User: How does a binder hold a site where greasy methionines and a proline lie among charged and polar groups? The target is a glutaredoxin family protein from an unclassified Caudoviricetes virus.

Target sequence: MITIYGKTNCPSCVTAKALLDSKSIGYEYKQLDKDYTVDDLMTVFMEHGVNPRAGLPLVVEDGNVLTLEELKTL

Starting minibinder: MSRAERRSKLVTLMLLLFGKMQEILENGGAEIIPSVDLDGGDEDLDALMDAIAESDLTDDELSADEARELHREDRAEIRRDARRFIRYLKRRAQ

Backbone model:
């Protein structure tokens, strides 16, 4: 139930995946311009009350946005 | 700059721009240029975007020169997505 919204050339996106992989936690990875658009991304930010300046990766667990620090503690 | 690298930086620019636009709308326009009408046409939105761009939309991976070049070269995509974002913000506020 974790979804990562990411893009190409994104080291933090790689870090998020590596953290979850290291903990054997399942997730869905969505790639910008492949799996979703910028419009879709803006809708996701708005639905979760997150300002777009937070950037990518955007990590969502059951409707809650998680930071990279929070991923480390899972 | 590779195509993928350029796209990544363009997305960074758009997220910074859209984030600032949202901040201005949510804070009652304290930083809004007075002559700009967010309900207006494309020219008013362009003026807002130009004004925000002059406030140095930069990031660790995005210099001011790069942001200015991307804004100019990809203006149509940026304007289209910014207008959709503004309309969405206004509908949500209703």
């Amino acid at each position: 139930m974790i979804t990562i919204y990411g893009k190409t050339n994104c080291p933090s996106c790689v870090t998020a995946k590596a953290l979850l992989d290291s903990k054997s936690i399942g997730y869905e990875y969505k790639q910008l311009d492949k799996d979703y658009t910028v419009d879709d991304l803006m809708t996701v930010f708005m639905e979760h009350g997150v300002n777009p300046r937070a950037g990518l990766p955007l990590v969502v667990e059951d409707g809650n946005v998680l930071t990279l620090e929070e991923l480390k503690t899972l | 700059m590779s195509r993928a690298e350029r796209r990544s930086k363009l997305v960074t620019l758009m997220l910074l721009l859209f984030g600032k636009m949202q901040e201005i709308l949510e804070n009652g326009g304290a930083e809004i240029i007075p002559s700009v009408d967010l309900d207006g046409g494309d020219e008013d939105l362009d003026a807002l975007m130009d004004a925000i761009a002059e406030s140095d939309l930069t990031d660790d991976e995005l210099s001011a020169d790069e942001a200015r070049e991307l804004h100019r070269e990809d203006r149509a995509e940026i304007r289209r997505d910014a207008r959709r974002f503004i309309r969405y913000l206004k509908r949500r506020a209703q």

Reply: It has to cover the nonpolar surface without stranding polar groups. Here the binder's first and fourth helices face the site. All structures and binding outcomes that follow are computed, not measured.

User: Each round swaps binder residues in the working design, the best so far. T12 hydrogen-bonds to target K7, and L15 nestles among target L41, M42, P52 and G55. Do T12E and L15Y leave binding intact?

Reply: No, predicted binding is badly impaired, and no reliable complex emerges. Tyrosine may be too bulky for leucine's niche, though T12E could share the blame.

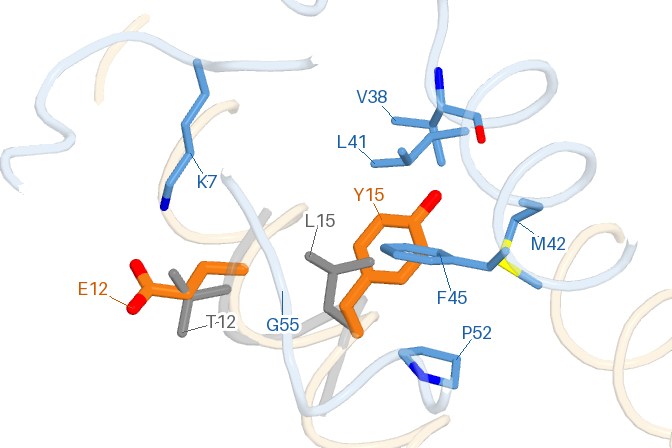
L15Y and T12E near target K7, M42 and P52, with old side chains gray, new ones orange and target residues blue. The close-ups each come from a single predicted structure, whose polar contacts are dashed; the discussion ignores those that don't recur across predictions.

User: S8 hydrogen-bonds to target K7, T8 and N9, while Y88 rests on target M46. Would you expect S8A and Y88I to help engagement?

Reply: No, predicted engagement seems unaffected. A8 keeps the backbone bond to K7 and I88 still meets M46, so the serine hydroxyl and aromatic ring look dispensable.

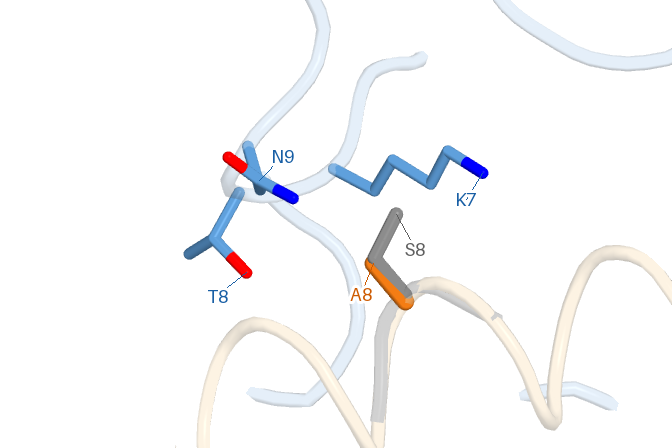
S8A beside target K7, T8 and N9.

User: A4 grazes target T8 and N9, and V11 leans against target K7 and L32. Is the binder improved by A4Q and V11Q?

Reply: It appears not; predicted binding worsens greatly, with no dependable placement. A polar amide may suit L32 poorly, but the swaps aren't separated.

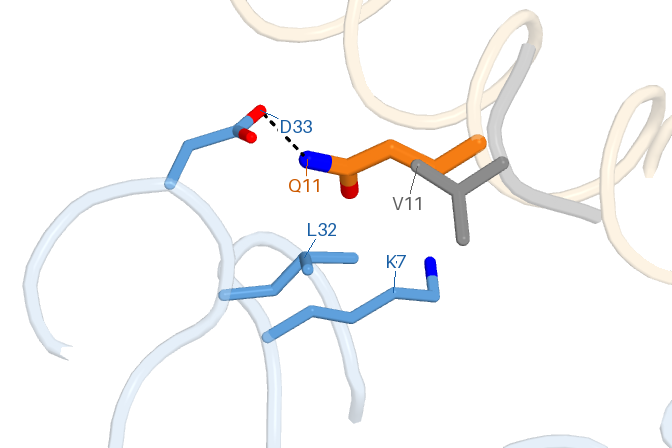
V11Q near target K7, L32 and D33.

User: S8 and T12 both bond to target K7, and Y88 covers target M46. Sort S8P, T12Q and Y88V together: stronger binder, weaker binder or no change.

Reply: No change is predicted. P8 lies against target K7, T8 and N9, Q12 only brushes K7, and V88 still reaches M46. The hydroxyl bonds to K7 seem optional.

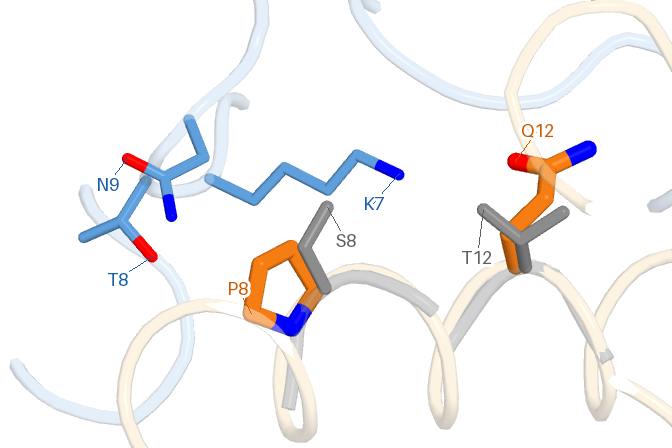
S8P and T12Q beside target K7, T8 and N9.

User: E61 skims target N9 and P11, while F85 spans target M42, M46 and P52. How does binding shift, if at all, with E61D and F85R?

Reply: It shifts downward in the prediction. D61 has no lasting contact, R85 retains only M42, and binder F18 loses P52. Arginine probably covers this greasy patch less well than a ring.

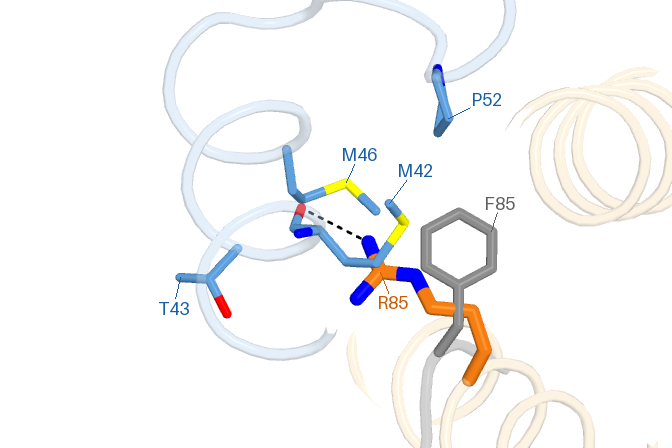
F85R near target M42, M46 and P52.

User: S8, V11 and T12 all meet target K7, with V11 also against target L32. Would a variant with S8H, V11Q and T12R lose grip?

Reply: Yes, its modelled grip loosens drastically, leaving no credible arrangement. V11Q is again involved, but crowding by histidine or repulsion between arginine and K7 could also contribute.

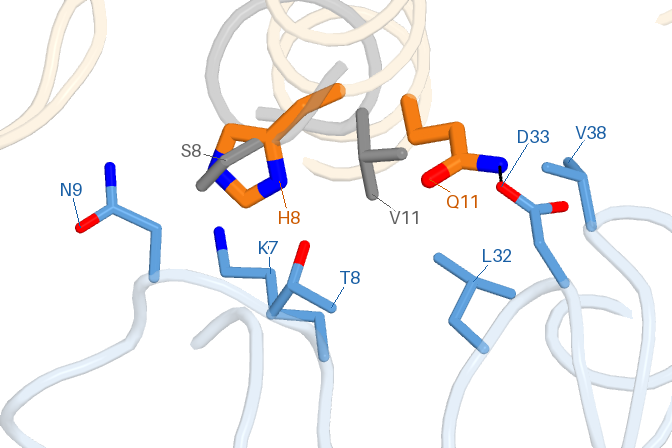
S8H and V11Q near target K7, T8 and L32.

User: A4 lightly touches target T8 and N9, and F18 lies over target M42 and P52. Does binding survive A4L and F18Q?

Reply: No, it is predicted to suffer severely, and the binder finds no convincing position. Losing the ring's nonpolar cover is a plausible cause, with A4L's share unknown.

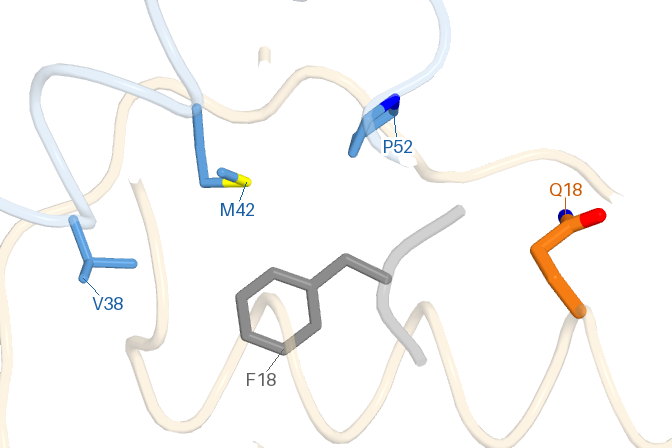
F18Q, overlaid on the earlier design's pose, near target M42 and P52.

User: R7 forms a salt bridge with target D33, and G19's backbone bonds to target N51. Should R7N and G19Q help the binder engage?

Reply: No, they are expected to hinder it greatly, and the complex becomes uncertain. Asparagine gives up the charge pairing, while glutamine may intrude where glycine allowed a close approach.

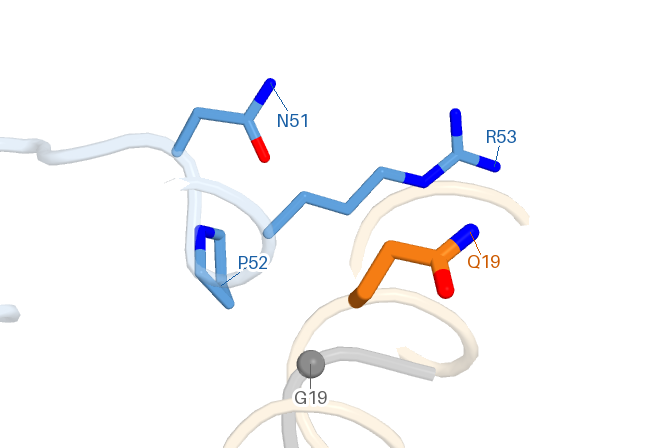
G19Q beside target N51, P52 and R53.

User: F18 contacts target M42 and P52. Q22 grazes target M46, N51 and P52, and E23 grazes N51. Are F18M, Q22M and E23A an improvement?

Reply: Apparently not; computed binding worsens. M18 keeps the ring's partners, M22 settles against N51, and A23 still grazes it. Binder L15 trades target M42 for F45, but the contacts offer no clear explanation.

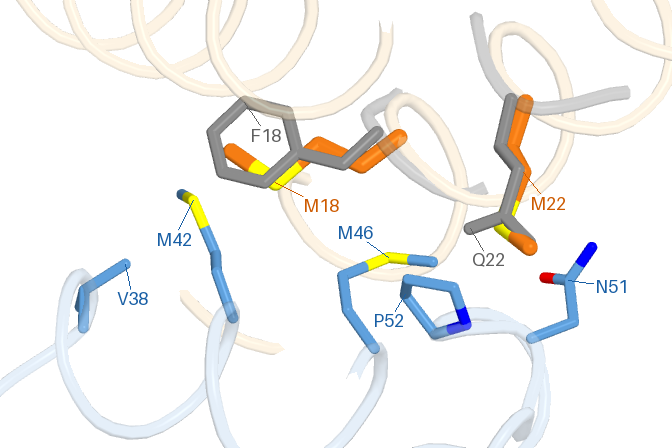
F18M and Q22M near target M42, N51 and P52.

User: A4 sits just within reach of target T8 and N9, and L15 fills the space by target L41, M42, P52 and G55. Stronger, weaker or unchanged with A4K and L15V?

Reply: Much weaker, by prediction, with no trustworthy binding mode. Valine is shorter and branches near the backbone, so it may fit poorly. Lysine's effect can't be separated.

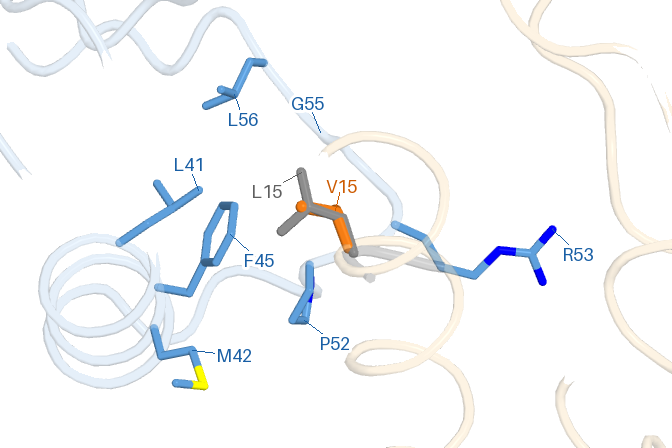
L15V among target L41, M42, P52 and G55.

User: S8 bonds to the target's K7 loop, L15 occupies that same niche, and R92 touches target M46 and bonds to its backbone. Which way does binding move with S8E, L15I and R92W?

Reply: Steeply downward in the model, which cannot place the binder with confidence. Isoleucine shares valine's early branch, hinting that shape matters, although either companion swap could be responsible.

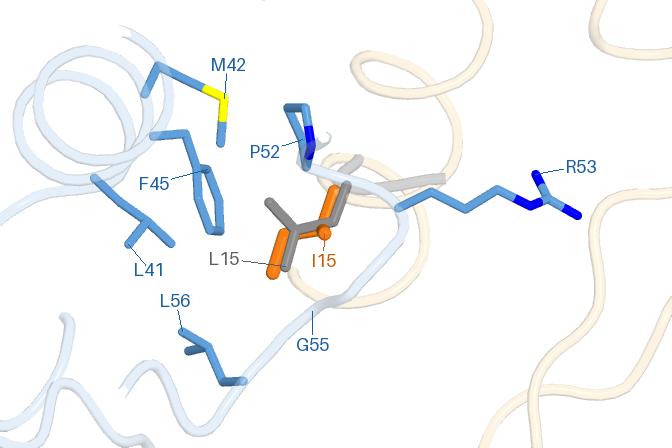
L15I among target L41, M42, P52 and G55.

User: F85 covers target M42, M46 and P52, and R92 also holds M46. Would F85M and R92S cost the binder its grip?

Reply: Its predicted grip loosens. M85 keeps only M42, S92 disengages, and binder L89 loses M46 too. Uncovering that methionine is a likely reason.

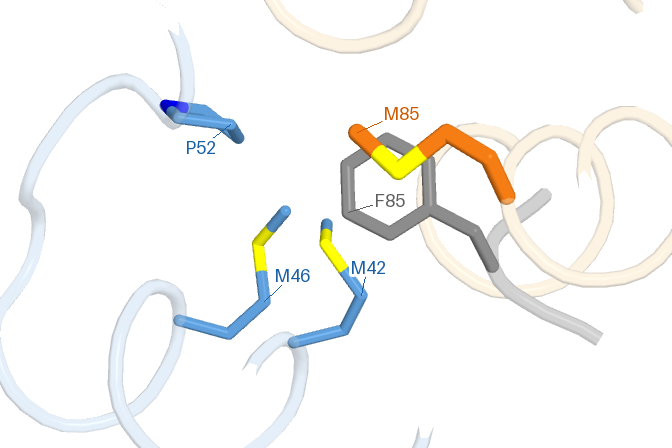
F85M near target M42, M46 and P52.

User: R7 pairs with target D33, and E23 just reaches target N51. Do R7E and E23Y preserve binding?

Reply: No, they greatly impair it in the prediction. Neither new residue keeps a stable target contact. Reversing the charge opposite D33 probably turns attraction into repulsion, and tyrosine may add to the loss.

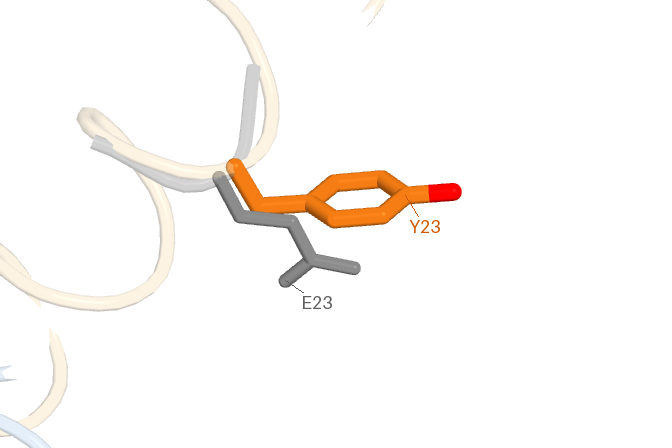
E23Y, with no target residue close enough to draw.

User: E23 has only that faint touch on target N51, and P34 has no regular target partner. Would you expect E23D and P34Q to help?

Reply: Yes, predicted engagement improves, and both swaps enter the working design. D23 hydrogen-bonds to N51 and forms a salt bridge with target R53, while Q34 stays uninvolved. The shorter acid seems better placed, though it isn't tested alone. Binder L15 also exchanges target M42 for F45.

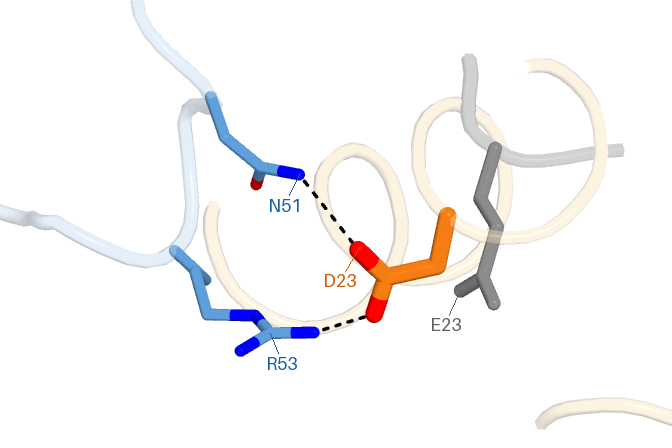
E23D beside target N51 and R53.

User: L15 now meets target L41, F45, P52 and G55. F18 covers target M42 and P52, and D81 sits near the like charge of target D39. Do L15Q, F18Y and D81E make a better binder?

Reply: It appears not; predicted binding is about level, so they aren't kept. Q15 retains P52 and G55, Y18 keeps the ring's contacts, and E81 touches target V38 and D39, still acid against acid. Position 15 can apparently accept a polar chain, unless the other swaps compensate.

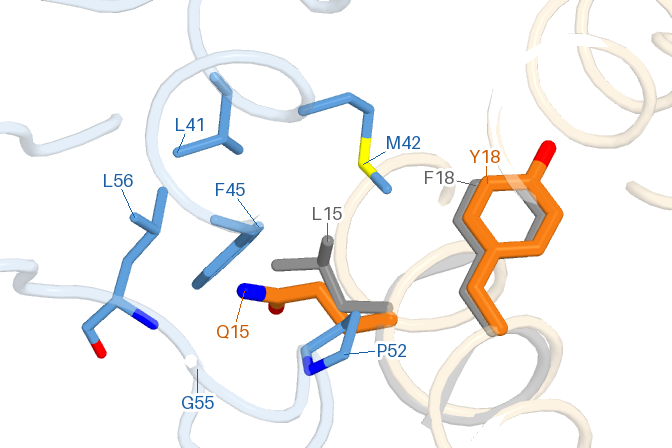
L15Q and F18Y near target M42, F45, P52 and G55.

User: R7 bridges to target D33, D23 holds target N51 and R53, and F85 spans target M42, M46 and P52. Which bin suits R7F, D23S and F85R: stronger, weaker or unchanged?

Reply: A weaker binder is predicted. F7 lies against target L32 and D33, and S23 keeps only N51. R85 pairs with target D39 but leaves M46 and P52. That new bridge seemingly cannot repay the lost bridges and nonpolar cover.

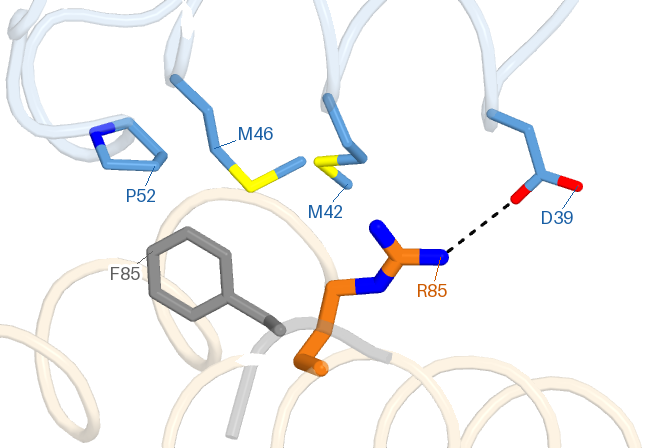
F85R near target D39, M42, M46 and P52.

User: D60 makes no sustained target contact, E61 now pairs with target K7, and D81 faces target D39. How does binding respond to D60E, E61D and D81H?

Reply: It shifts strongly upward in the prediction, and all of them join the working design. E60 remains uninvolved, and D61 gives up K7, merely brushing target P11. H81 rests against target V38 and D39 and hydrogen-bonds to D39. Replacing repulsion with a bond is the likeliest explanation, though D81H isn't isolated.

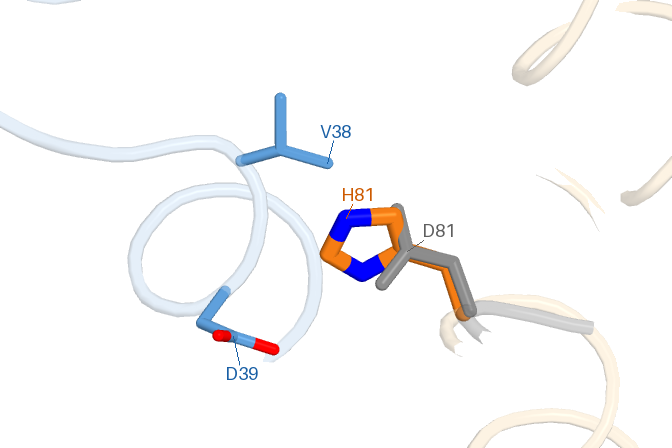
D81H beside target V38 and D39.

User: L15 sits among target L41, F45, P52 and G55. D23 binds target N51 and R53, and H81 meets target V38 and D39. Would L15I, D23E and H81N loosen the hold?

Reply: Yes, the computed hold loosens greatly. I15 loses L41 and P52, touching F45, R53 and G55. E23 keeps the R53 bridge without N51, and N81 keeps the D39 bond but trades V38 for target M42. Similar chemistry with altered shape may simply fit worse.

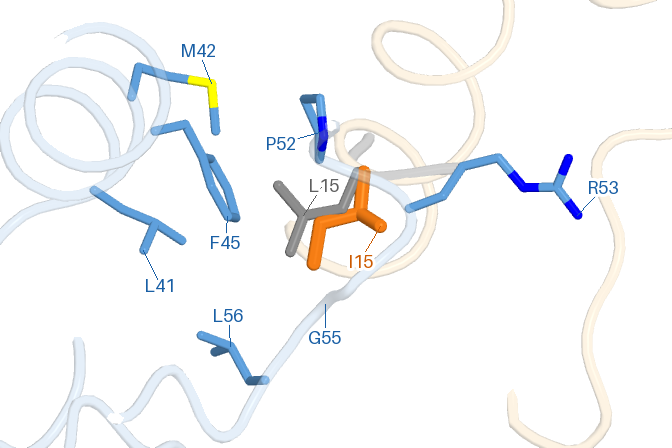
L15I near target L41, F45, P52 and R53.

User: R7 pairs with target D33, L15 fills its niche by target L41, and D23 bonds to target N51 and R53. Is binding intact after R7S, L15M and D23N?

Reply: No, the prediction is far poorer. S7 and N23 hydrogen-bond to D33 and N51 respectively, but both salt bridges vanish, and M15 loses L41. Neutral bonds may be weak substitutes for charge pairs here.

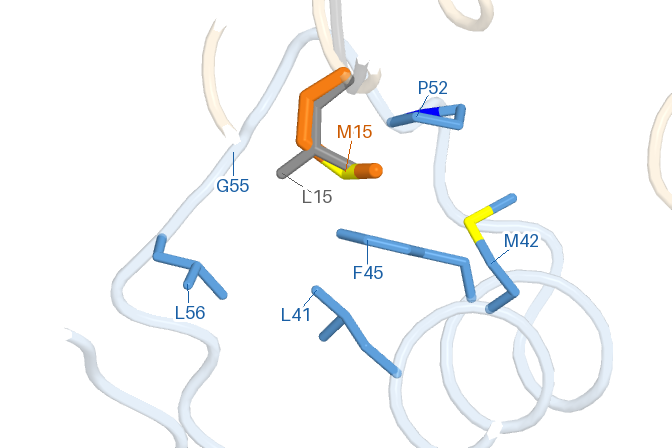
L15M among target L41, F45, P52 and G55.

User: Which design comes out best?

Reply: The one carrying E23D, P34Q, D60E, E61D and D81H. It is predicted to bind far better than the start, with a confidently modelled interface.

Final sequence: MSRAERRSKLVTLMLLLFGKMQDILENGGAEIIQSVDLDGGDEDLDALMDAIAESDLTDEDLSADEARELHREDRAEIRRHARRFIRYLKRRAQ

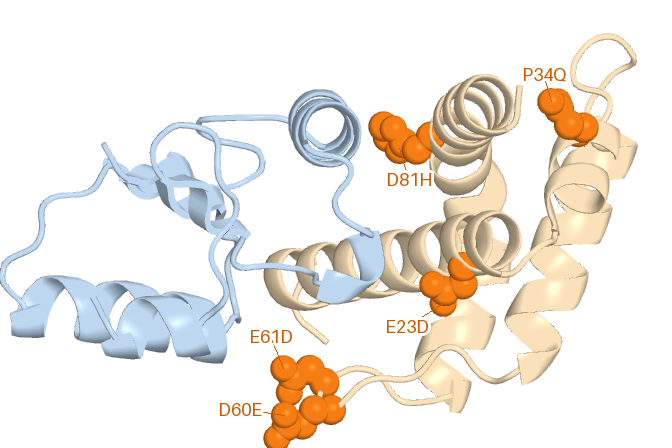
The final complex, with the target pale blue, the binder pale orange and side chains that differ from the start as orange spheres.

User: What does this target want from a binder?

Reply: The predictions favor a fitted nonpolar center with complementary polar edges, bearing in mind that swaps always come in groups. The center uses binder L15 against target L41, F45, P52 and G55, with rings at binder 18 and 85 over target M42 and P52, the latter also covering M46. Binder V11 adds nonpolar contact with target L32.

At the edges, they favor binder R7 opposite target D33, D23 against target N51 and R53, and H81 and R84 beside target D39. Binder positions 8, 12 and 88 accept some substitutions, and tyrosine at 18 and glutamine at 15 are tolerated in combination.

The predictions argue against an acid facing target D33 or D39, and against neutralizing binder R7 or D23. They also disfavor losing either central ring, glutamine at binder 11 or 19, and bulky or early-branching side chains at 15.